Mutating a nanobody against a bacterial histidine kinase

The target is a bacterial histidine kinase, or one domain of it: MIDFIARNFQDNHLAGLLIGKYYRAKELGLELIFDPACFVDRLPTALSHNEWISIVGNLLDNAYNASLRQPQGSKQIECLINSDGQEVIIEIADQGCGIDEALRDRIFERGVTSSASKDHGIGLWLVRSYVEQAGGSIVVENNIPFGTIFTLYIPLTRDEHHG

The starting nanobody is: QVQLQESGGGLVQPGGSLRLSCAASGRTDGIRTMSWFRQAPGKEREFVATAYTLSDSTFYADSVQGRFTVSRDNAKNTVYLQMNSLKPEDTAVYYCAIQVFLSSPSSALYWGQGTQVTVSS

Backbone model:
């Protein structure tokens, strides 16, 4: 796994984060699985390394927490982070408890969290804030058989609103 | 576009066996999961079994654990459901479902048309 991350992620900060999250998943009884198509040469220029680390870190922590709250679900989290030279795409899919329909439109609001969560409802709010700062977008969908898929589209260079 | 073709349903006696197949065709790159669901009359569609492509593992609903086996043939993009020790409560329309990793918000989930399984003496 370390060799795969080092080979496919050219940014050492992102690679270090992913290695750390991989072992953290194992400590929690979870499995972080990277799609073979994972590859990132360069990170988006509109975000600092810390902001990038925060996006990916908070999405993975959210997936880990959701997975731990679904004792009947698979303990697998699937991660795809890929760059096509125009944008970075992040897909993180868990088999966890899912998102209550009543909360779906509010999960990115500051302080909105499941009652049992220790994330204090800040992680997803930060993710949205940084993605918007970079001119990107976020999609949230149901996973099967359980859980949630987060998909982020972040342009490598900030579009200065040409239109 | 992914098209799904189920087969193998039918009428069987309690304790009998059936093997369902679902072949995927079209744009099959990035298949993440190949799953079986079922729906009995007047009930909601429920999960039966999943085969994961990345981890090469399987996952089952409690109601079928030990009796059903899901498997796949990646070369044929086909998922199978071997159903043993069938019970009347297994009577349902069985649906194949395939989840594909997407780079866009368009539908990532494809459903087959279903195949009827009836377990009756």
């Amino acid at each position: 796994m370390i060799d795969f991350i080092a080979r496919n992620f050219q940014d050492n900060h992102l690679a270090g984060l992913l290695i750390g999250k991989y072992y953290r998943a194992k400590e929690l009884g979870l499995e972080l699985i990277f799609d073979p198509a994972c590859f990132v040469d360069r990170l988006p220029t509109a975000l600092s390394h810390n902001e990038w680390i925060s996006i990916v870190g908070n999405l993975l922590d959210n997936a880990y927490n959701a997975s731990l709250r679904q004792p009947q679900g698979s303990k697998q989290i699937e991660c795809l982070i890929n760059s096509d030279g125009q944008e970075v795409i992040i897909e993180i899919a868990d088999q966890g408890c899912g998102i209550d329909e009543a909360l779906r439109d509010r999960i990115f609001e500051r302080g909105v969290t499941s009652s049992a969560s220790k994330d204090h409802g800040i992680g997803l709010w930060l993710v949205r804030s940084y993605v918007e700062q970079a001119g990107g977008s976020i999609v949230v969908e149901n996973n099967i058989p359980f859980g949630t898929i987060f998909t982020l589209y972040i342009p490598l260079t900030r579009d200065e609103h040409h239109g | 576009q992914v098209q799904l073709q189920e087969s193998g349903g039918g009428l069987v006696q309690p304790g009998g066996s059936l093997r369902l197949s679902c072949a995927a065709s079209g744009r099959t790159d990035g298949i993440r999961t190949m799953s079986w669901f079922r729906q009995a009359p007047g009930k909601e569609r429920e999960f039966v079994a999943t085969a994961y492509t990345l981890s090469d593992s399987t996952f089952y609903a409690d109601s079928v654990q030990g009796r059903f086996t899901v498997s796949r043939d990646n070369a044929k993009n086909t998922v199978y459901l071997q159903m043993n020790s069938l019970k009347p409560e297994d009577t349902a329309v069985y649906y194949c479902a395939i989840q594909v990793f997407l780079s866009s918000p368009s539908s990532a989930l494809y459903w087959g048309q279903g195949t009827q399984v009836t377990v009756s003496s």

All structures and outcomes here are computer predictions, and none has been checked by experiment.

The first candidate is T50M+Y52T+F101K. In the nanobody's CDR2, Thr50 grazes target Pro145, while Tyr52 rests against target Ser74 and hydrogen-bonds to Gln95. In CDR3, Phe101 covers target Asp35, Leu80 and Glu91. The combination is predicted to be deleterious. Met50 leans on Pro145 and Lys101 forms salt bridges with both acids, but Thr52 loses the ring's contacts. That loss may outweigh the gains, and the starting design stays.

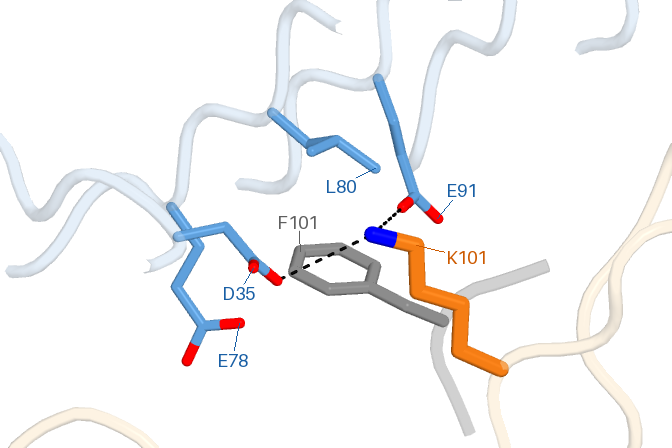
F101K near target Asp35, Leu80 and Glu91, with the old side chain gray, the new one orange and target residues blue. Each close-up shows one of several predicted models, with close polar atoms joined by dashes; the text goes by what most predictions agree on, which may be fewer bonds.

S55R replaces a CDR2 serine that hydrogen-bonds to target Gln76. Predicted affinity is much lower, and no reliable binding arrangement emerges. Arginine is probably too long to reproduce the small hydroxyl's close contact.

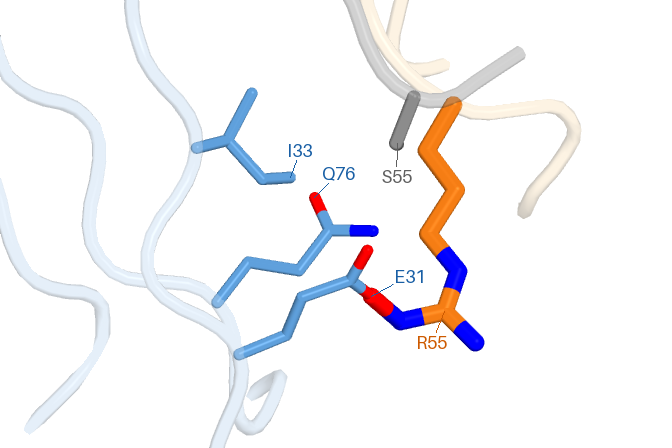
S55R beside target Glu31, Ile33 and Gln76.

Q99F+S103K+S106E alters light contacts in CDR3: Gln99 with target Asn143, Ile144 and Ile149, Ser103 with target Tyr153, and Ser106 with target Glu141. It is predicted to be strongly deleterious. The complex is too uncertain to read, though crowding by phenylalanine or repulsion between the glutamates could contribute.

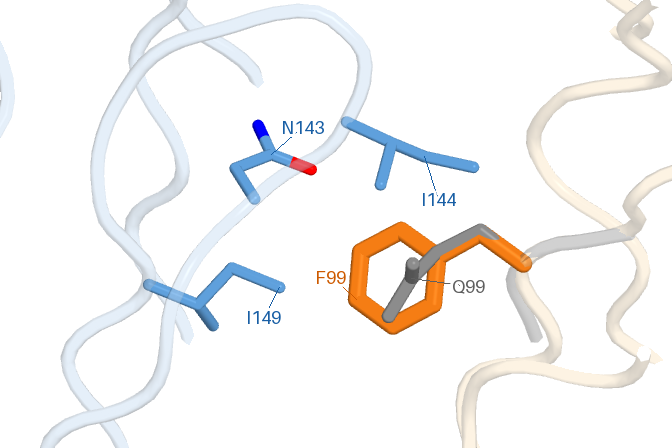
Q99F overlaid on the earlier pose, near target Asn143, Ile144 and Ile149.

S103L changes only the serine that brushes target Tyr153. It is predicted to be neutral and is not kept. Leucine merely skims target Ile89 and Tyr153, so it probably buries little of its hydrophobic surface.

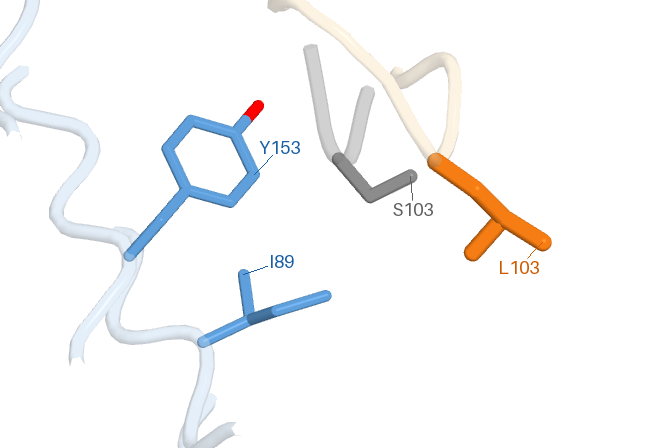
S103L beside target Ile89 and Tyr153.

S57T adds a methyl group to the other CDR2 serine that hydrogen-bonds to target Gln76. Predicted affinity is lower, and the nanobody's placement is uncertain. Since threonine retains a hydroxyl, the likely difficulty is fitting its branch while keeping that bond aligned.

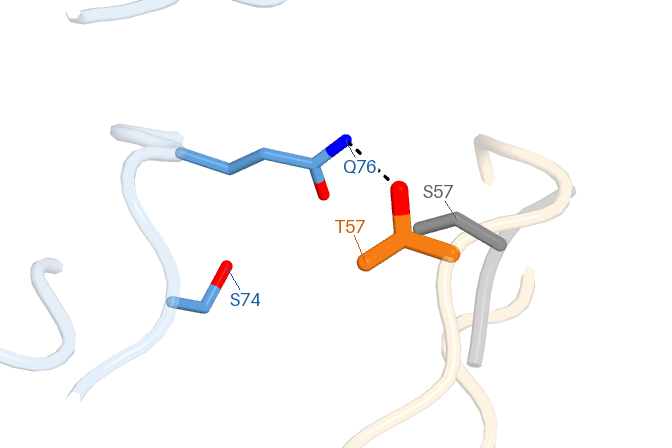
S57T beside target Ser74 and Gln76.

R32I replaces a CDR1 arginine that forms a salt bridge with target Glu78 and a hydrogen bond with target Asn143. The mutation is predicted to be strongly deleterious, leaving no dependable pose. Isoleucine can make neither interaction, which suggests that this acidic patch needs a positive partner.

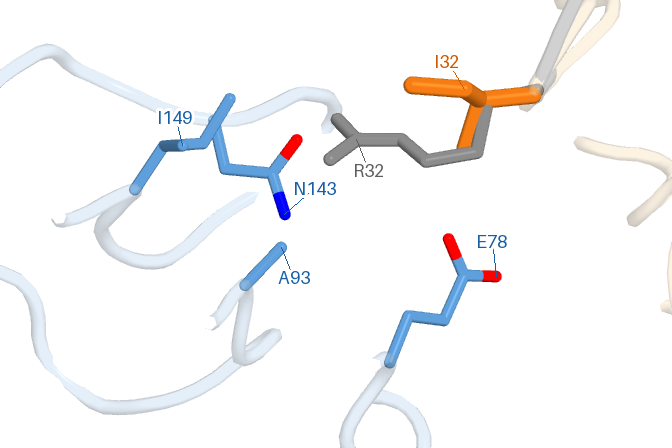
R32I near target Glu78, Ala93 and Asn143.

In Y52T+L54I+A108R, the original Tyr52 contacts target Ser74 and Gln95, Leu54 in CDR2 lies against target Ile33, Asp35 and Glu78, and Ala108 in CDR3 has no stable partner. Predicted affinity is much lower. New contacts cannot be assigned, but losing the ring and reshaping the leucine may both spoil the fit of CDR2.

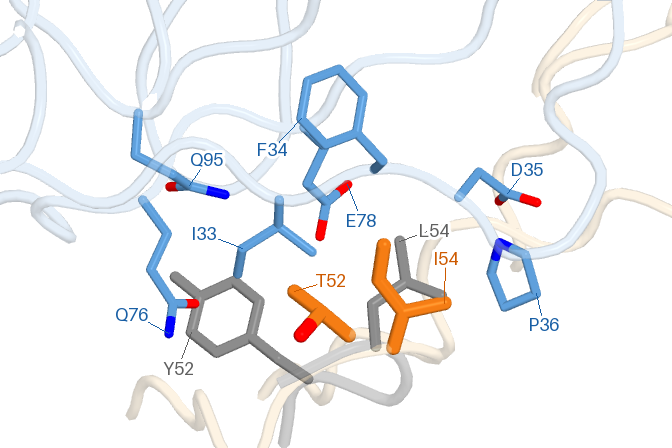
L54I and Y52T near target Ile33, Asp35, Glu78 and Gln95.

R32E+Y52F+P105S changes the arginine paired with target Glu78, the tyrosine bonded to target Gln95, and a CDR3 proline grazing target Val139 and Tyr153. The set is predicted to be strongly deleterious, with no trustworthy complex. Placing an acid opposite Glu78 is a plausible cause, consistent with R32I, although the effects are not separated here.

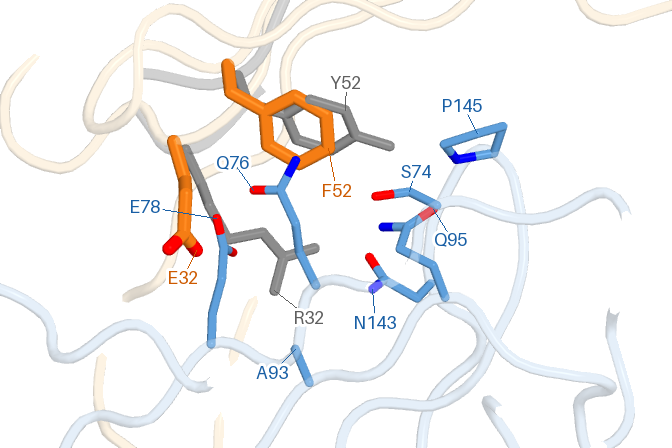
Y52F and R32E overlaid on the earlier pose, near target Glu78, Gln95 and Asn143.

Q99N+S103A+L109D shortens the loosely engaged Gln99 and Ser103 and replaces Leu109, a CDR3 residue resting on target Ile144. Predicted affinity is lower, and the binding geometry is unresolved. Aspartate prefers water, so it is probably a poor substitute against a hydrophobic side chain.

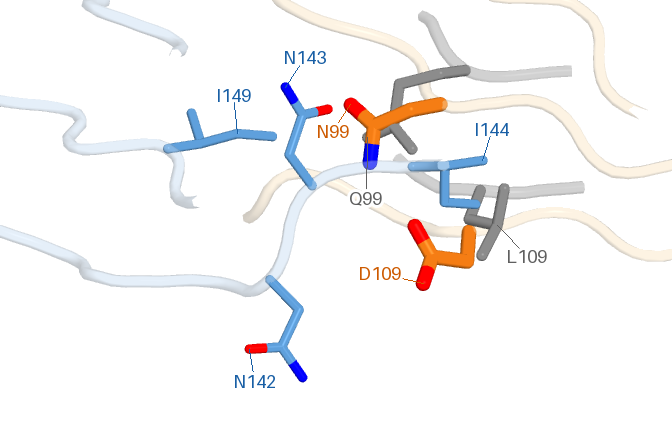
Q99N and L109D near target Asn143, Ile144 and Ile149.

T33I+Y52T+S103A affects Thr33 in CDR1, which skims target Ile144, along with the ring against target Ser74 and Gln95 and the serine near target Tyr153. It is predicted to be strongly deleterious and yields no clear pose. Every candidate containing Y52T has fared poorly, hinting that the ring matters, though other mutations always accompany it.

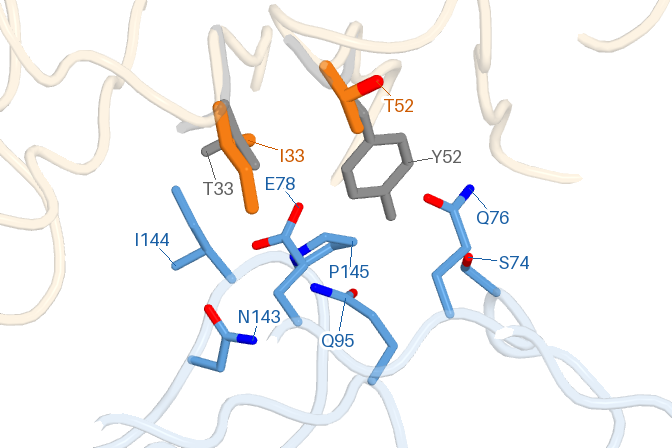
Y52T and T33I overlaid on the earlier pose, near target Ser74, Gln95 and Ile144.

L54F+F101L+A108L enlarges the leucine on target Ile33, Asp35 and Glu78, shrinks the phenylalanine over target Leu80, and extends an alanine without steady contacts. Predicted affinity is much lower. With no reliable structure, overfilling one site and underfilling the other is only a possible explanation.

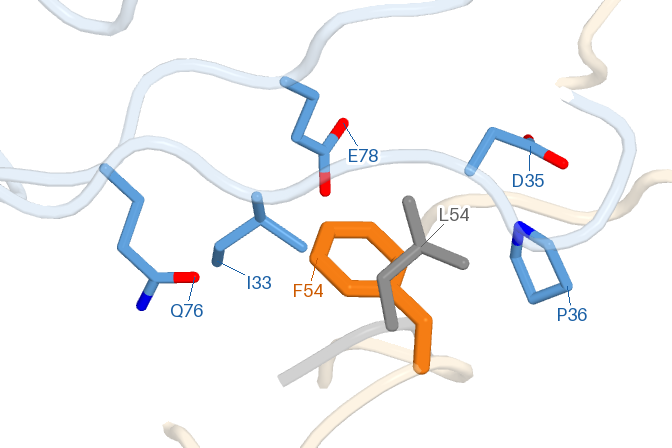
L54F overlaid on the earlier pose, near target Ile33, Asp35 and Glu78.

Y52F alone removes the hydroxyl from the tyrosine that touches target Ser74 and hydrogen-bonds to Gln95. It is predicted to be strongly beneficial and becomes the best design so far. Phe52 loses the hydrogen bond but nestles against target Ser74, Gln76, Gln95 and Pro145. Other nanobody contacts shift: Thr33 settles on target Ile144, framework Phe37 moves from Ile144 to Pro145, and framework Phe47 reaches target Phe146. Without its hydroxyl, the ring probably seats more closely. This also suggests that the earlier setback involving Y52F came from its companion mutations.

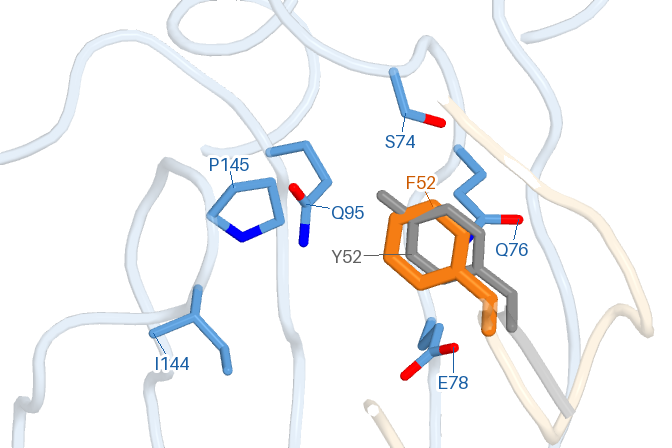
Y52F among target Ser74, Gln76, Gln95 and Pro145.

On this new background, T33S+F52Y+S103L trims the threonine on target Ile144, restores the hydroxyl to the ring beside target Pro145, and enlarges the serine near target Ile89 and Tyr153. Predicted affinity is much lower. Tyr52 regains its bond to Gln95 but loses its other packing, and Ser33 loses steady contact, although Leu103 reaches target Leu80. Undoing Y52F probably explains much of the decline.

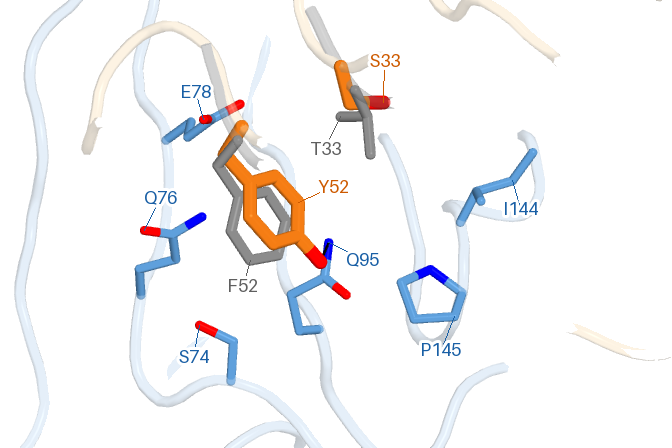
F52Y and T33S near target Gln95, Ile144 and Pro145.

S104K+S106D+S107K puts charges into CDR3. Ser104 and Ser106 lightly touch the target around Tyr153, while Ser107 hydrogen-bonds to target Glu141 through both backbone and side chain. The candidate is predicted to be neutral and is set aside. The lysines make only glancing contact and Asp106 has no steady partner. New packing elsewhere, including Gln99 against target Ile149, may offset the lost bonds.

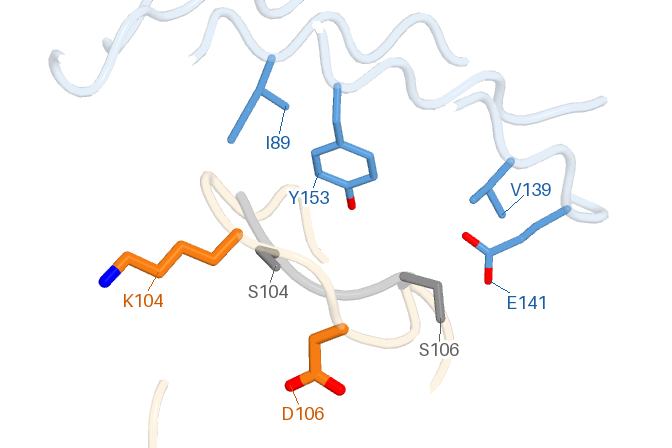
S104K and S106D near target Ile89, Glu141 and Tyr153.

S104G removes a side chain that grazes target Tyr153. Predicted affinity is essentially unchanged, so the Y52F design stays. Gly104 makes a backbone hydrogen bond to that tyrosine, but this peripheral contact appears to add little.

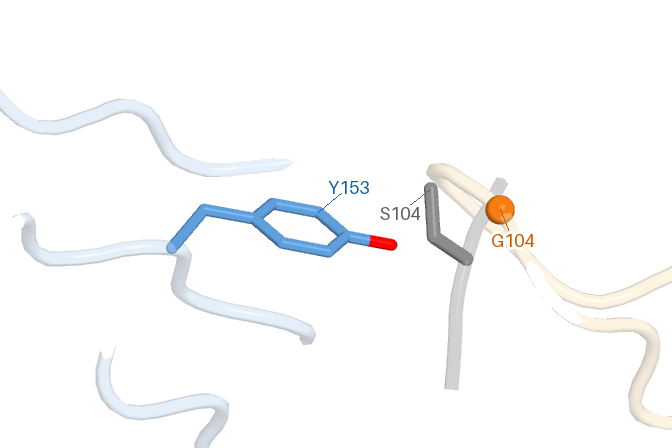
S104G beside target Tyr153.

S35N+L54A+S106T changes Ser35 in CDR1, lightly touching target Ile144 and Pro145, Leu54, pressed against target Ile33, Asp35, Pro36 and Glu78, and Ser106, close to target Glu141. It is predicted to be strongly deleterious, and the nanobody cannot be placed with confidence. Alanine probably leaves a gap where leucine sat, though the other mutations may contribute.

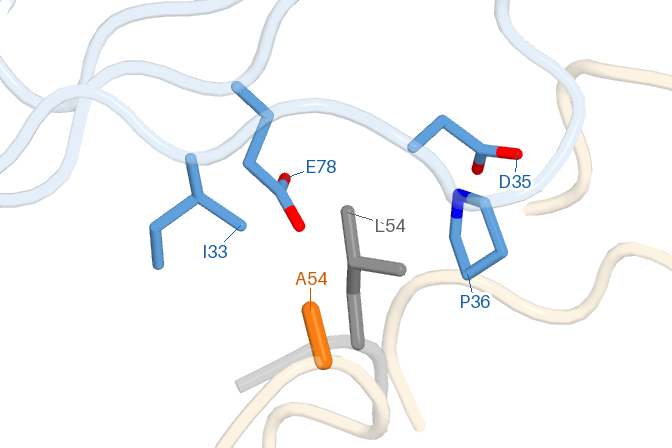
L54A beside target Ile33, Asp35, Pro36 and Glu78.

In T53V+Q99L+S104G, the original Thr53 in CDR2 has no stable target contact, Gln99 touches target Ile144 and hydrogen-bonds to the target backbone at Asn142 and Ile144, and Ser104 brushes target Tyr153. Predicted affinity is higher, and all three mutations are kept. Leu99 lies against target Ile144 and Ile149, Val53 still lacks a partner, and Gly104 only skims Tyr153, which now bonds to the backbone of nanobody Pro105. Matching leucine to two isoleucines is the likeliest reason, since S104G alone is neutral, but an indirect effect of Val53 cannot be excluded.

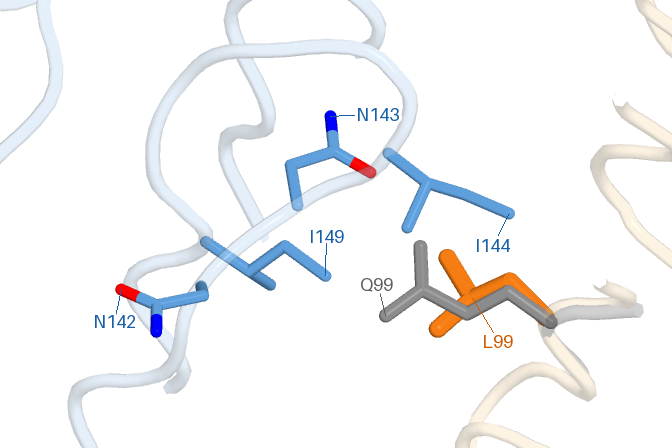
Q99L beside target Asn142, Ile144 and Ile149.

The best design overall carries Y52F+T53V+Q99L+S104G, with a confidently modelled interface and much higher predicted affinity than the start: QVQLQESGGGLVQPGGSLRLSCAASGRTDGIRTMSWFRQAPGKEREFVATAFVLSDSTFYADSVQGRFTVSRDNAKNTVYLQMNSLKPEDTAVYYCAILVFLSGPSSALYWGQGTQVTVSS

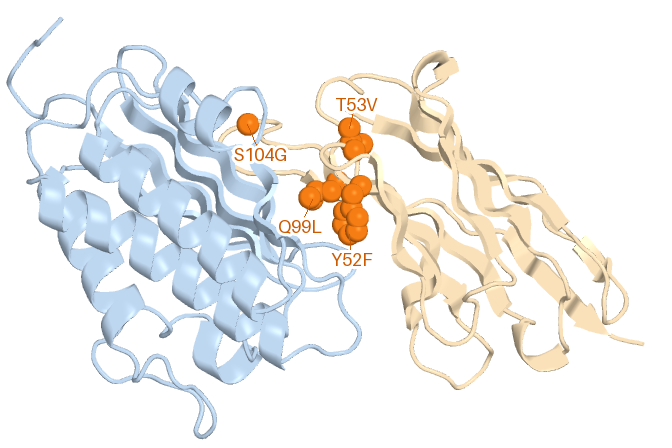
The final complex, with the target pale blue, the nanobody pale orange and side chains that differ from the start as orange spheres.

The predictions favor a binder that surrounds the target's Ile144, Pro145 and Phe146 loop and nearby Ile149 with hydrophobic surface. Phenylalanine at nanobody position 52 has the clearest support, outperforming tyrosine despite giving up a hydrogen bond. Thr33, Phe37, Phe47, Thr50, Leu99 and Leu109 complete that surface, while Leu54, Phe59 and Phe101 extend the packing toward target Ile33, Ser74 and Leu80, respectively.

They also favor small serines at positions 55 and 57 facing target Gln76, and arginine at 32 near the target's acids, pairing with Glu78 at the start and Asp35 in the final model. Avoid enlarging those serines or removing that positive charge. Combined mutations argue more tentatively against losing the ring at 52 or 101, reshaping Leu54, or putting an acid at 109. Adding bulk at 103 or charges along the neighboring edge of CDR3 brings no predicted gain.